# Designing a Binder for a LuxR-Family Regulator, Edit by Edit

## The target and its site

The target is a LuxR family transcriptional regulator from Aliiroseovarius, possibly one domain of the full protein. Many LuxR-type regulators control genes in response to small signal molecules.

Target sequence: MQIDERALSPDPEIRKRDHLISVAFDEIRPEIEDLAPSGFSLLVNVSLRGYEHFECTYPISWQQEYEAKRYFVLDPILLWALFKTGDYRWSGVPIPDFRRFMRKAAEHGLKYGACFCRSSGHHHSLISVSRADREYTEMEMLRISEIATELFMKLSRGDLFTNAELQVLQCLAHDLNVKESAAKIGVSESAVKERLSTCRKKLGCRTNYHLVALAMKKNLIS

The binder is a 63-residue miniprotein.

Starting design: MSEDARFLLQFLIAYNREHPDPELAEIIAEAERRYGDSDDDEEAFAGLVDLLERYKERQRRRQ

Predicted complex (target, then binder):
Amino acid sequence: MQIDERALSPDPEIRKRDHLISVAFDEIRPEIEDLAPSGFSLLVNVSLRGYEHFECTYPISWQQEYEAKRYFVLDPILLWALFKTGDYRWSGVPIPDFRRFMRKAAEHGLKYGACFCRSSGHHHSLISVSRADREYTEMEMLRISEIATELFMKLSRGDLFTNAELQVLQCLAHDLNVKESAAKIGVSESAVKERLSTCRKKLGCRTNYHLVALAMKKNLIS
Amino acid sequence: MSEDARFLLQFLIAYNREHPDPELAEIIAEAERRYGDSDDDEEAFAGLVDLLERYKERQRRRQ
Repeated sequence: MQIDERALSPDPEIRKRDHLISVAFDEIRPEIEDLAPSGFSLLVNVSLRGYEHFECTYPISWQQEYEAKRYFVLDPILLWALFKTGDYRWSGVPIPDFRRFMRKAAEHGLKYGACFCRSSGHHHSLISVSRADREYTEMEMLRISEIATELFMKLSRGDLFTNAELQVLQCLAHDLNVKESAAKIGVSESAVKERLSTCRKKLGCRTNYHLVALAMKKNLIS
Repeated sequence: MSEDARFLLQFLIAYNREHPDPELAEIIAEAERRYGDSDDDEEAFAGLVDLLERYKERQRRRQ
């Protein structure tokens, strides 16, 4: 298990979402590992205050130095990704290496890299990949770009809930009860309850009140 | 100003040169006024984070 700032969250809903992200990433992990011989990092919905999900396979020597010196606040690639979406090689980031961060990373085999950053609701999400031997080729950049786009679209609010599920969530968000929602949508109350039960399981919520609140907070409904 | 807060401010200055934004320039100036002489590292960094998060929220609303 990797050590990070968000490890061991006590909130069951956060742990369940964290697990779902990991499962989705597992589908593409072998290809990312193949394309990242010095390791990768995955950050979902990241800000200066934290993240929803973090995974990192950089060399343990680098991870230990990174943690010991609190490099999270000194990492120019991460800081840049908080402001700019897109695909960019680390060398393409026009920020001076003020504290020799990138030079120190290179000593641990993170000499070349690329970041693939996407907008994710109110925050950004990114995959960063590393290699010691050369810059990433345009073909590699395009392939990882496709992978990153597909992953983060899958993790977006639209792929989490079906259209039928979104219809019910919207009704509840507009102060309709189950009976009123069923009438508005044109389905049975039993169908509405079943869809809500499925939504609760997907977000790890125990009540419909919490489900709607969390769905709105995560910008999955309006 | 703490070392971490100073670095973040240095990053913002460099970023603003690449992507000029008057609102970000105001945030940088406000951070210098509020925390430039601060001896409390946690306060300065947390304060700068708060200013930045407000700025990013305003930018999001304009999109």

Wherever these notes describe a structure or an effect on binding, they report a computational prediction, not a laboratory measurement.

The site on the target has a greasy center, with L74, L79, W80, L82 and F83 on helices and P94, I95, P96 and F98 on loops. Charged residues ring it: R49, K84 and R99. The binder covers it with helices 1 and 3. From helix 1, F7, L8, F11, L12 and Y15 pack over the nonpolar center, while E3 pairs with R99. From helix 3, V49 and L52 cover L48, D50 pairs with R49, and R60 reaches H122.

Each mutant below is compared with the working design, the best found so far. At first, that is the starting design. For each edit, try to guess the outcome before reading on.

## Q10D

Q10 sits on the binder's helix 1 and packs on the target's F98. The edit swaps a neutral polar side chain for a shorter, negatively charged one.

If I had to sum up Q10D in a word, it'd be "worse", as a prediction. The working design stays as it is. D10 still packs on F98, so the contact survives; the likely cost is a charge set against a nonpolar ring.

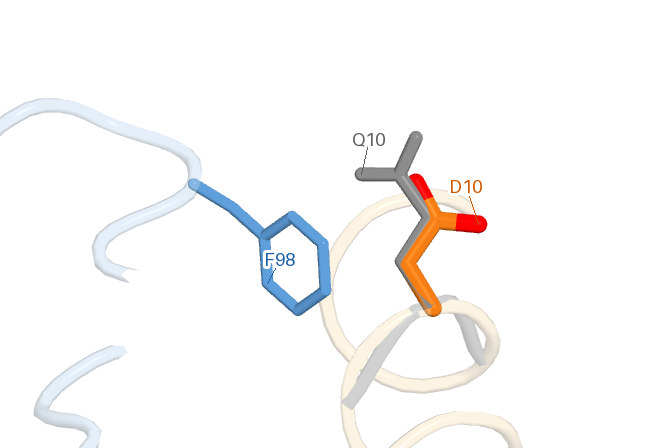
Q10D, with the old side chain in gray, the new one in orange and the target's F98 in blue. Each close-up shows one of several predicted models, with close polar atoms joined by dashes; the text counts only contacts that most of the models share.

## D4H with F7Q

Both residues are on helix 1. D4 packs on the target's V73, and F7 reaches V73, L74, L79, F98 and R99.

The pair may render the binder far less potent at binding the target than the working design, according to the model, and it is dropped. The mutant has no reliable predicted pose, so there are no new contacts to read. A plausible reason is that polar glutamine is a poor replacement for an aromatic ring in a nonpolar pocket, though the pair can't be split.

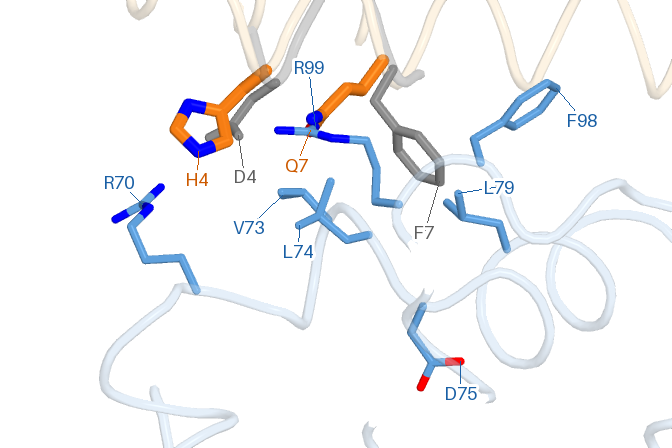
D4H and F7Q, with the target's R70, V73, L74, D75, L79, F98 and R99.

## D4A with L8V

D4 is again on V73, and L8, also on helix 1, packs on the target's L79. Both edits make the side chain smaller.

It is the D4A and L8V variant whose binding is assessed here, and that binding is predicted to be far weaker than the working design's. The edits are not kept. Again the pose can't be trusted. Both edits trim side chains at the interface, which probably costs contact, but the shares of blame are unknown.

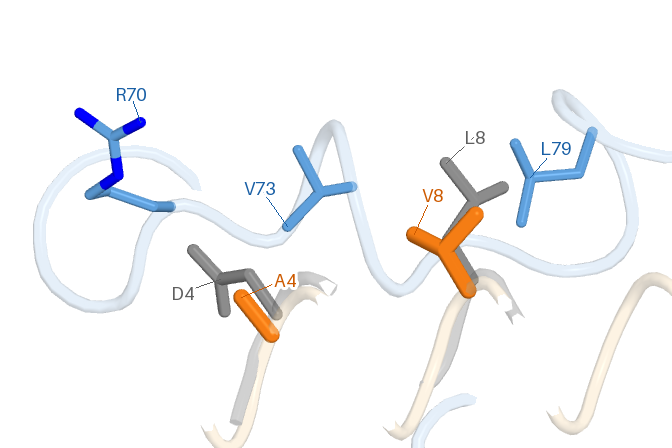
D4A and L8V, with the target's R70, V73 and L79.

## S38D

S38 lies in a binder loop and has no steady contact with the target. The edit adds a negative charge there.

Log entry, as computed: S38D against the working design, equivalent. The working design is unchanged. D38 finds no steady contact either, which probably explains the flat result. Elsewhere, L52 stops packing on F83, with no visible penalty.

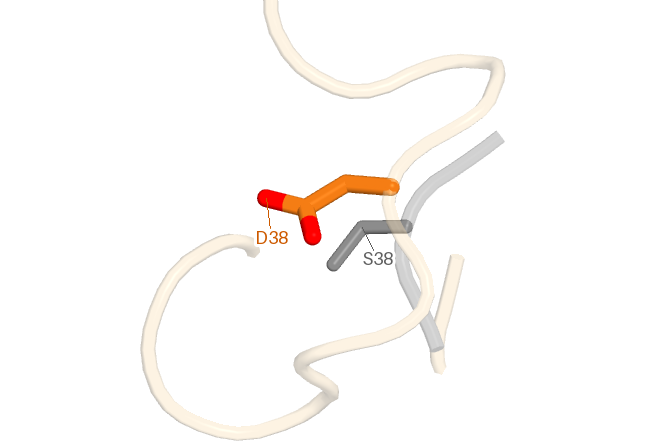
S38D, with no target residue close enough to be drawn.

## L52E

L52, on helix 3, packs on the target's L48 and F83. The edit puts a charged side chain in its place.

If I had to sum up L52E, it'd be "far worse", on the model's estimate. The edit is discarded. The mutant's pose is unreliable. Burying a negative charge against L48 and F83 likely carries a heavy price.

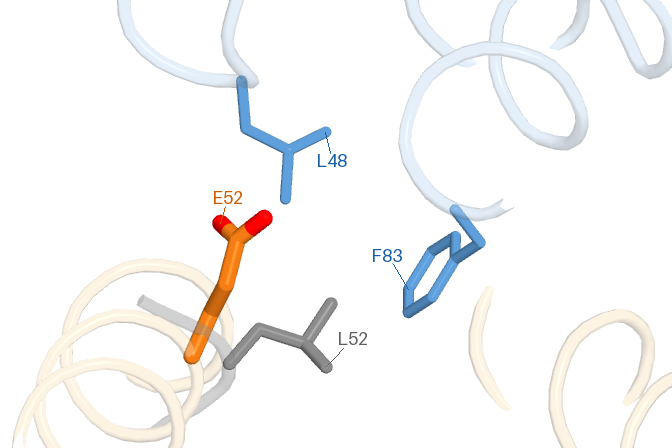
L52E, with the target's L48 and F83.

## F7L

F7 returns, this time alone. Its ring touches V73, L74, L79, F98 and R99; leucine is still nonpolar but smaller and not aromatic.

F7L may render the binder less potent at binding the target than the working design, the prediction says, so F7 stays. L7 keeps only its packing on L74, and E53 on helix 3 also loses its packing on R49. The likely reason is size: leucine can't span what the ring spans.

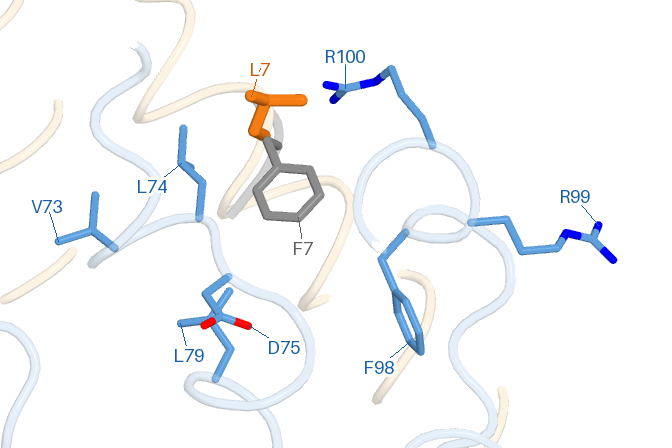
F7L, with the target's V73, L74, D75, L79, F98, R99 and R100.

## D4N with E53D

D4 packs on V73. E53, on helix 3, packs on the target's R49. The first edit removes a charge; the second keeps the charge on a shorter side chain.

It is the D4N and E53D variant whose binding is assessed here, and it is predicted to be far weaker than the working design's. Neither edit is carried forward. No dependable pose emerges. Losing the negative charge at position 4, in a part of the site that holds arginines, may matter, but E53D could be responsible instead.

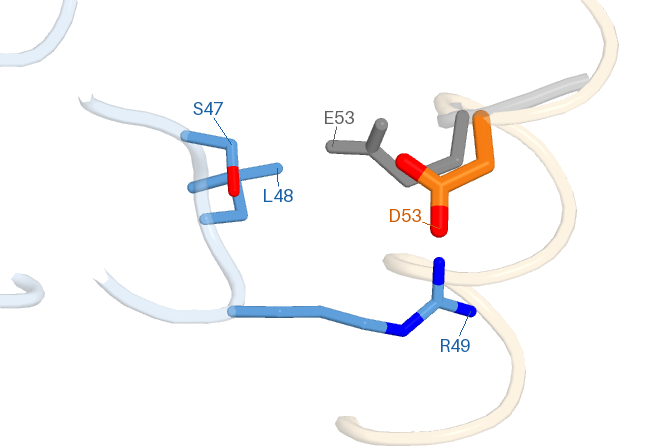
E53D, with the target's S47, L48 and R49.

## L8H

L8 packs on the target's L79. Histidine brings a polar ring to the same spot.

Log entry, as computed: L8H against the working design, far worse. L8 is retained. The mutant's contacts can't be read with confidence. Since this edit stands alone, the result points to position 8 itself, where a polar side chain probably suits L79 badly.

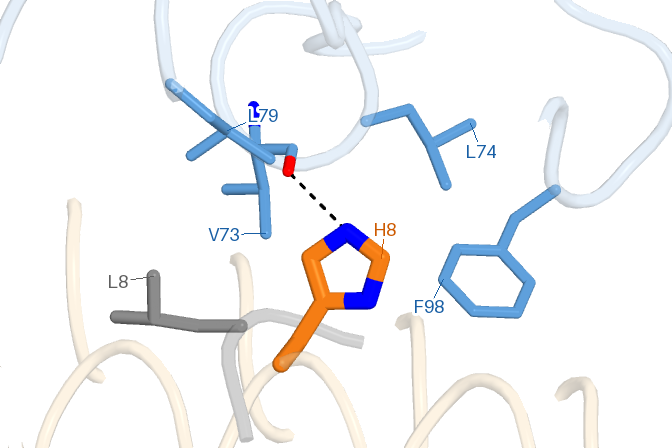
L8H, with the target's V73, L74, L79 and F98.

## D4Y with E18M

D4 packs on V73, while E18, near the end of helix 1, packs on the target's P94. Both edits replace an acid with a larger or less polar side chain.

If I had to sum up this pair, it'd be "far worse", as predicted. The working design stands. There is no trustworthy pose. Removing the acid at position 4 is again a possible cause, but the pair leaves the role of M18 open.

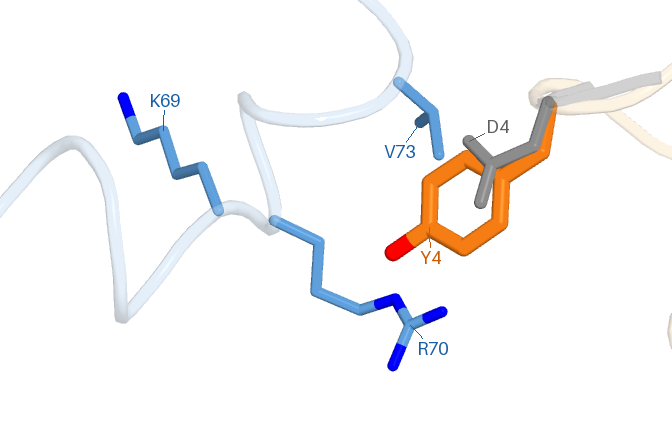
D4Y, with the target's K69, R70 and V73.

## A14M with V49G

A14, on helix 1, lightly brushes the target's I95 and P96. V49, on helix 3, packs on L48 and R49. One edit adds bulk, and the other removes a side chain.

The pair may render the binder far less potent at binding the target than the working design, in the model's view, and it is rejected. The pose is uncertain. Glycine has no side chain to cover L48, a likely loss, though M14 may contribute too.

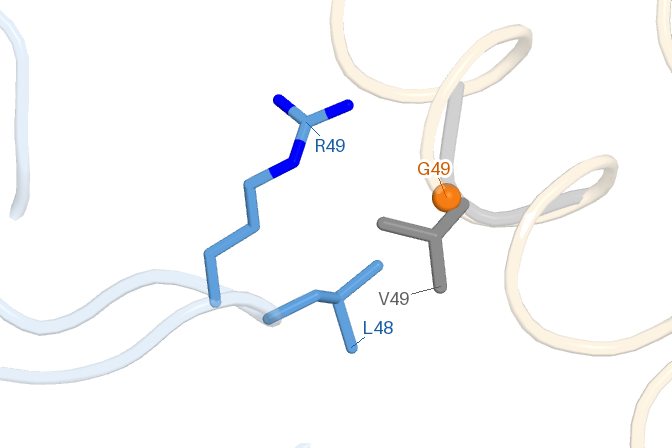
V49G, with the target's L48 and R49.

## F7R with D50M

F7 holds its broad nonpolar patch, and D50, on helix 3, forms a salt bridge with the target's R49.

It is the F7R and D50M variant whose binding is assessed here, and it is predicted to be far weaker than the working design's. Both residues revert. The mutant has no clear pose. The charges offer a reasonable explanation: R7 would sit near the target's R99, and M50 can't pair with R49.

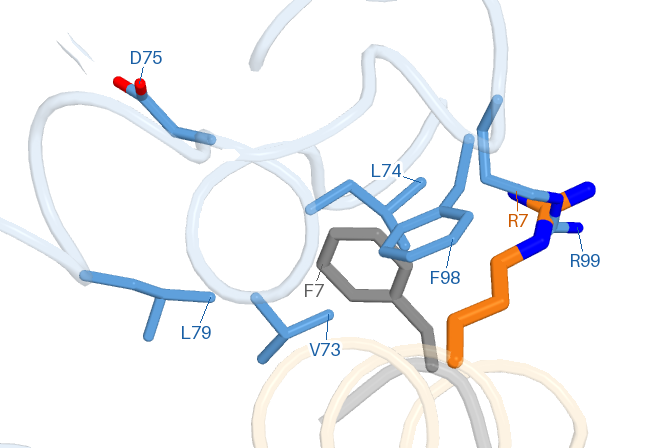
F7R, with the target's V73, L74, D75, L79, F98 and R99.

## E18L with F45L

E18 packs on P94, and F45, on helix 3, packs on V73. Both positions become leucine.

Log entry, as computed: E18L and F45L against the working design, better. Both edits are carried forward. L18 now packs on W80 as well as P94, whereas L45 only grazes V73. A14 gains packing on I95 and E42 a salt bridge with R70, while H19 lets go of W80. A nonpolar side chain plausibly suits W80 and P94, but the pair shares the credit.

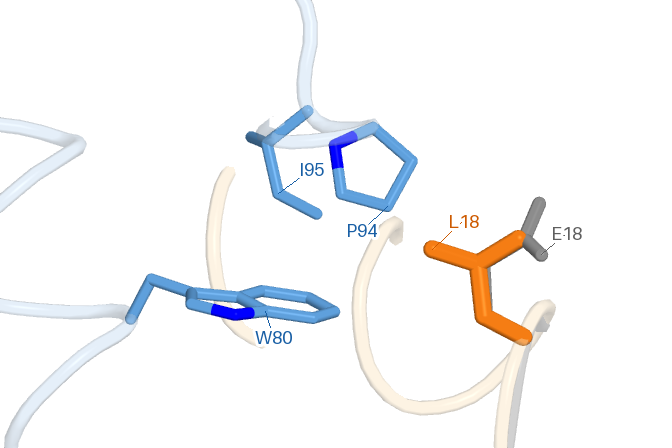
E18L, with the target's W80, P94 and I95.

## I13V with H19N

I13, on helix 1, has no steady target contact. H19, in the loop that follows, now has only faint contact with W80 and K84.

If I had to sum up this pair, it'd be "better", as a prediction, and the working design takes on both edits. V13 still touches nothing steadily, while N19 forms a hydrogen bond with K84. That polar contact may help, though I13V isn't ruled out as a contributor.

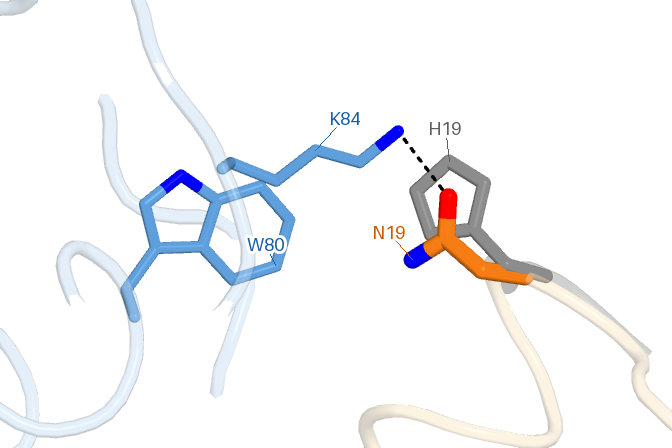
H19N, with the target's W80 and K84.

## L52V

L52 packs on L48 and F83. Valine is also nonpolar, but smaller.

L52V may render the binder more potent at binding the target than the working design, the model suggests, and V52 is kept. Yet V52 packs only on L48, and K56 loses its hydrogen bond to the backbone of L82. The contacts don't explain this gain.

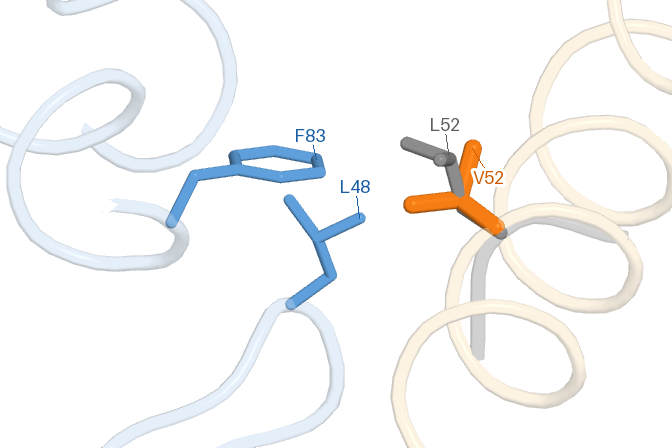
L52V, with the target's L48 and F83.

## F11Y with N19V

F11, on helix 1, packs on L79, W80, F83 and I95. N19 holds its hydrogen bond to K84.

It is the F11Y and N19V variant whose binding is assessed here, and it is predicted to be far weaker than the working design's. F11 and N19 remain. Y11 keeps L79 and I95 but loses W80 and F83, and V19 merely skims K84. E53 gains packing on S47, and K56 regains its bond to the L82 backbone. Valine can't replace the side-chain hydrogen bond, a likely part of the loss.

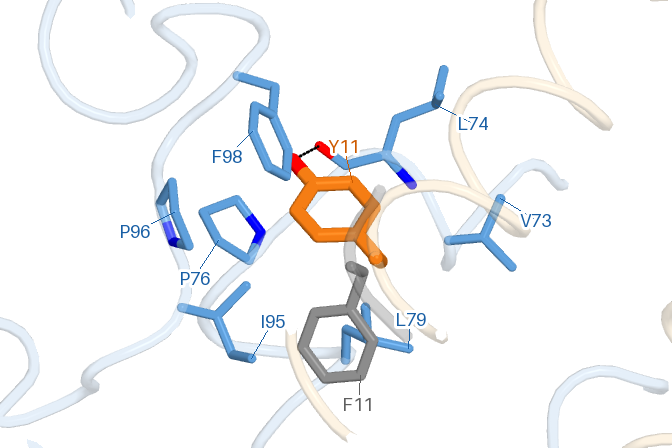
F11Y, with the target's V73, L74, P76, L79, I95, P96 and F98.

## Y15K with R61M

Y15, on helix 1, packs on W80, F83 and K84. R61, on helix 3, lightly touches the target's Q170.

Log entry, as computed: Y15K and R61M against the working design, far worse. Neither is adopted. The pose shifts: K15 packs only on F83, M61 has no steady contact, and R60 no longer packs on H122. A lysine facing the target's K84 probably meets repulsion, though R61M is not cleared.

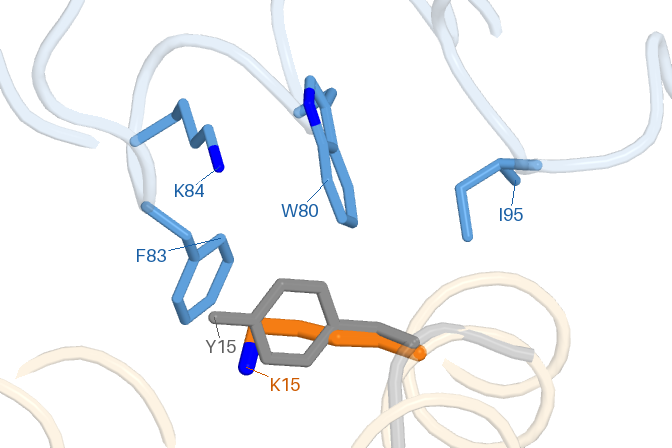
Y15K, with the target's W80, F83, K84 and I95.

## F11Y with E53D

F11 covers L79, W80, F83 and I95. In the working design, E53's side chain hydrogen-bonds to the backbone of L48, and the residue packs on L48 and R49.

If I had to sum up this pair, it'd be "far worse", by prediction, so both edits are dropped. Y11 gains hydrogen bonds to the backbones of P76 and W80, and packing on P76, but loses its packing on W80 and F83. D53 forms a salt bridge with R49 but gives up L48. A14 and Y15 gain packing on I95, and K56 bonds to the L82 backbone. The gains evidently don't compensate; tyrosine's polar hydroxyl may fit this greasy pocket poorly.

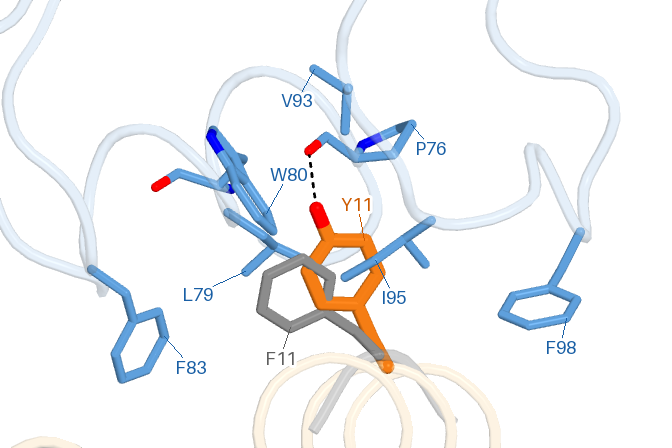
F11Y, with the target's P76, L79, W80, F83, V93, I95 and F98.

## The final design

The best design overall carries E18L, F45L, I13V, H19N and L52V, and is predicted to bind far better than the starting design. Its modelled interface is confident. D4 now forms a salt bridge with R99, and E57 hydrogen-bonds to H122.

Final design: MSEDARFLLQFLVAYNRLNPDPELAEIIAEAERRYGDSDDDEEALAGLVDLVERYKERQRRRQ

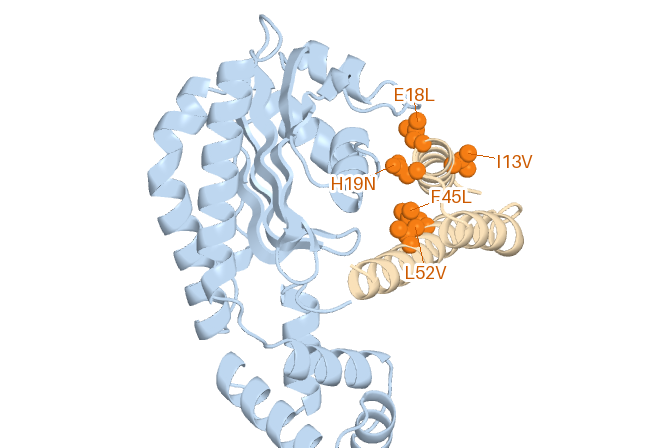
The whole final complex, with the target in pale blue, the binder in pale orange and the side chains that differ from the start as orange spheres.

## What this target wants from a binder

The predictions favor a nonpolar ridge along helix 1. Position 7 wants a large aromatic: leucine alone is worse, and glutamine and arginine fail in pairs. Position 8 wants leucine, since histidine alone fails badly; valine fails only alongside D4A. Phenylalanine looks best at 11, as both tyrosine mutants do far worse, though each has a partner edit. Tyrosine at 15 is worth keeping on similar, paired evidence.

At the end of that helix, leucine at 18 and asparagine at 19 look favorable, facing W80 and P94, and K84, respectively. Both arrive in pairs, so their individual credit is unsettled.

On helix 3, position 52 wants a modest nonpolar side chain: valine beats leucine, and glutamate fails. Keeping V49, D50 and E53 is the cautious choice, because every mutant that changes them does far worse, always with a partner edit.

Acids suit the arginines at the rim. D4 is never replaced successfully, though never tested alone, and D50 pairs with R49. What the predictions warn against is charge in the greasy center, including the milder loss from aspartate at 10, and positive charge near R99 or K84.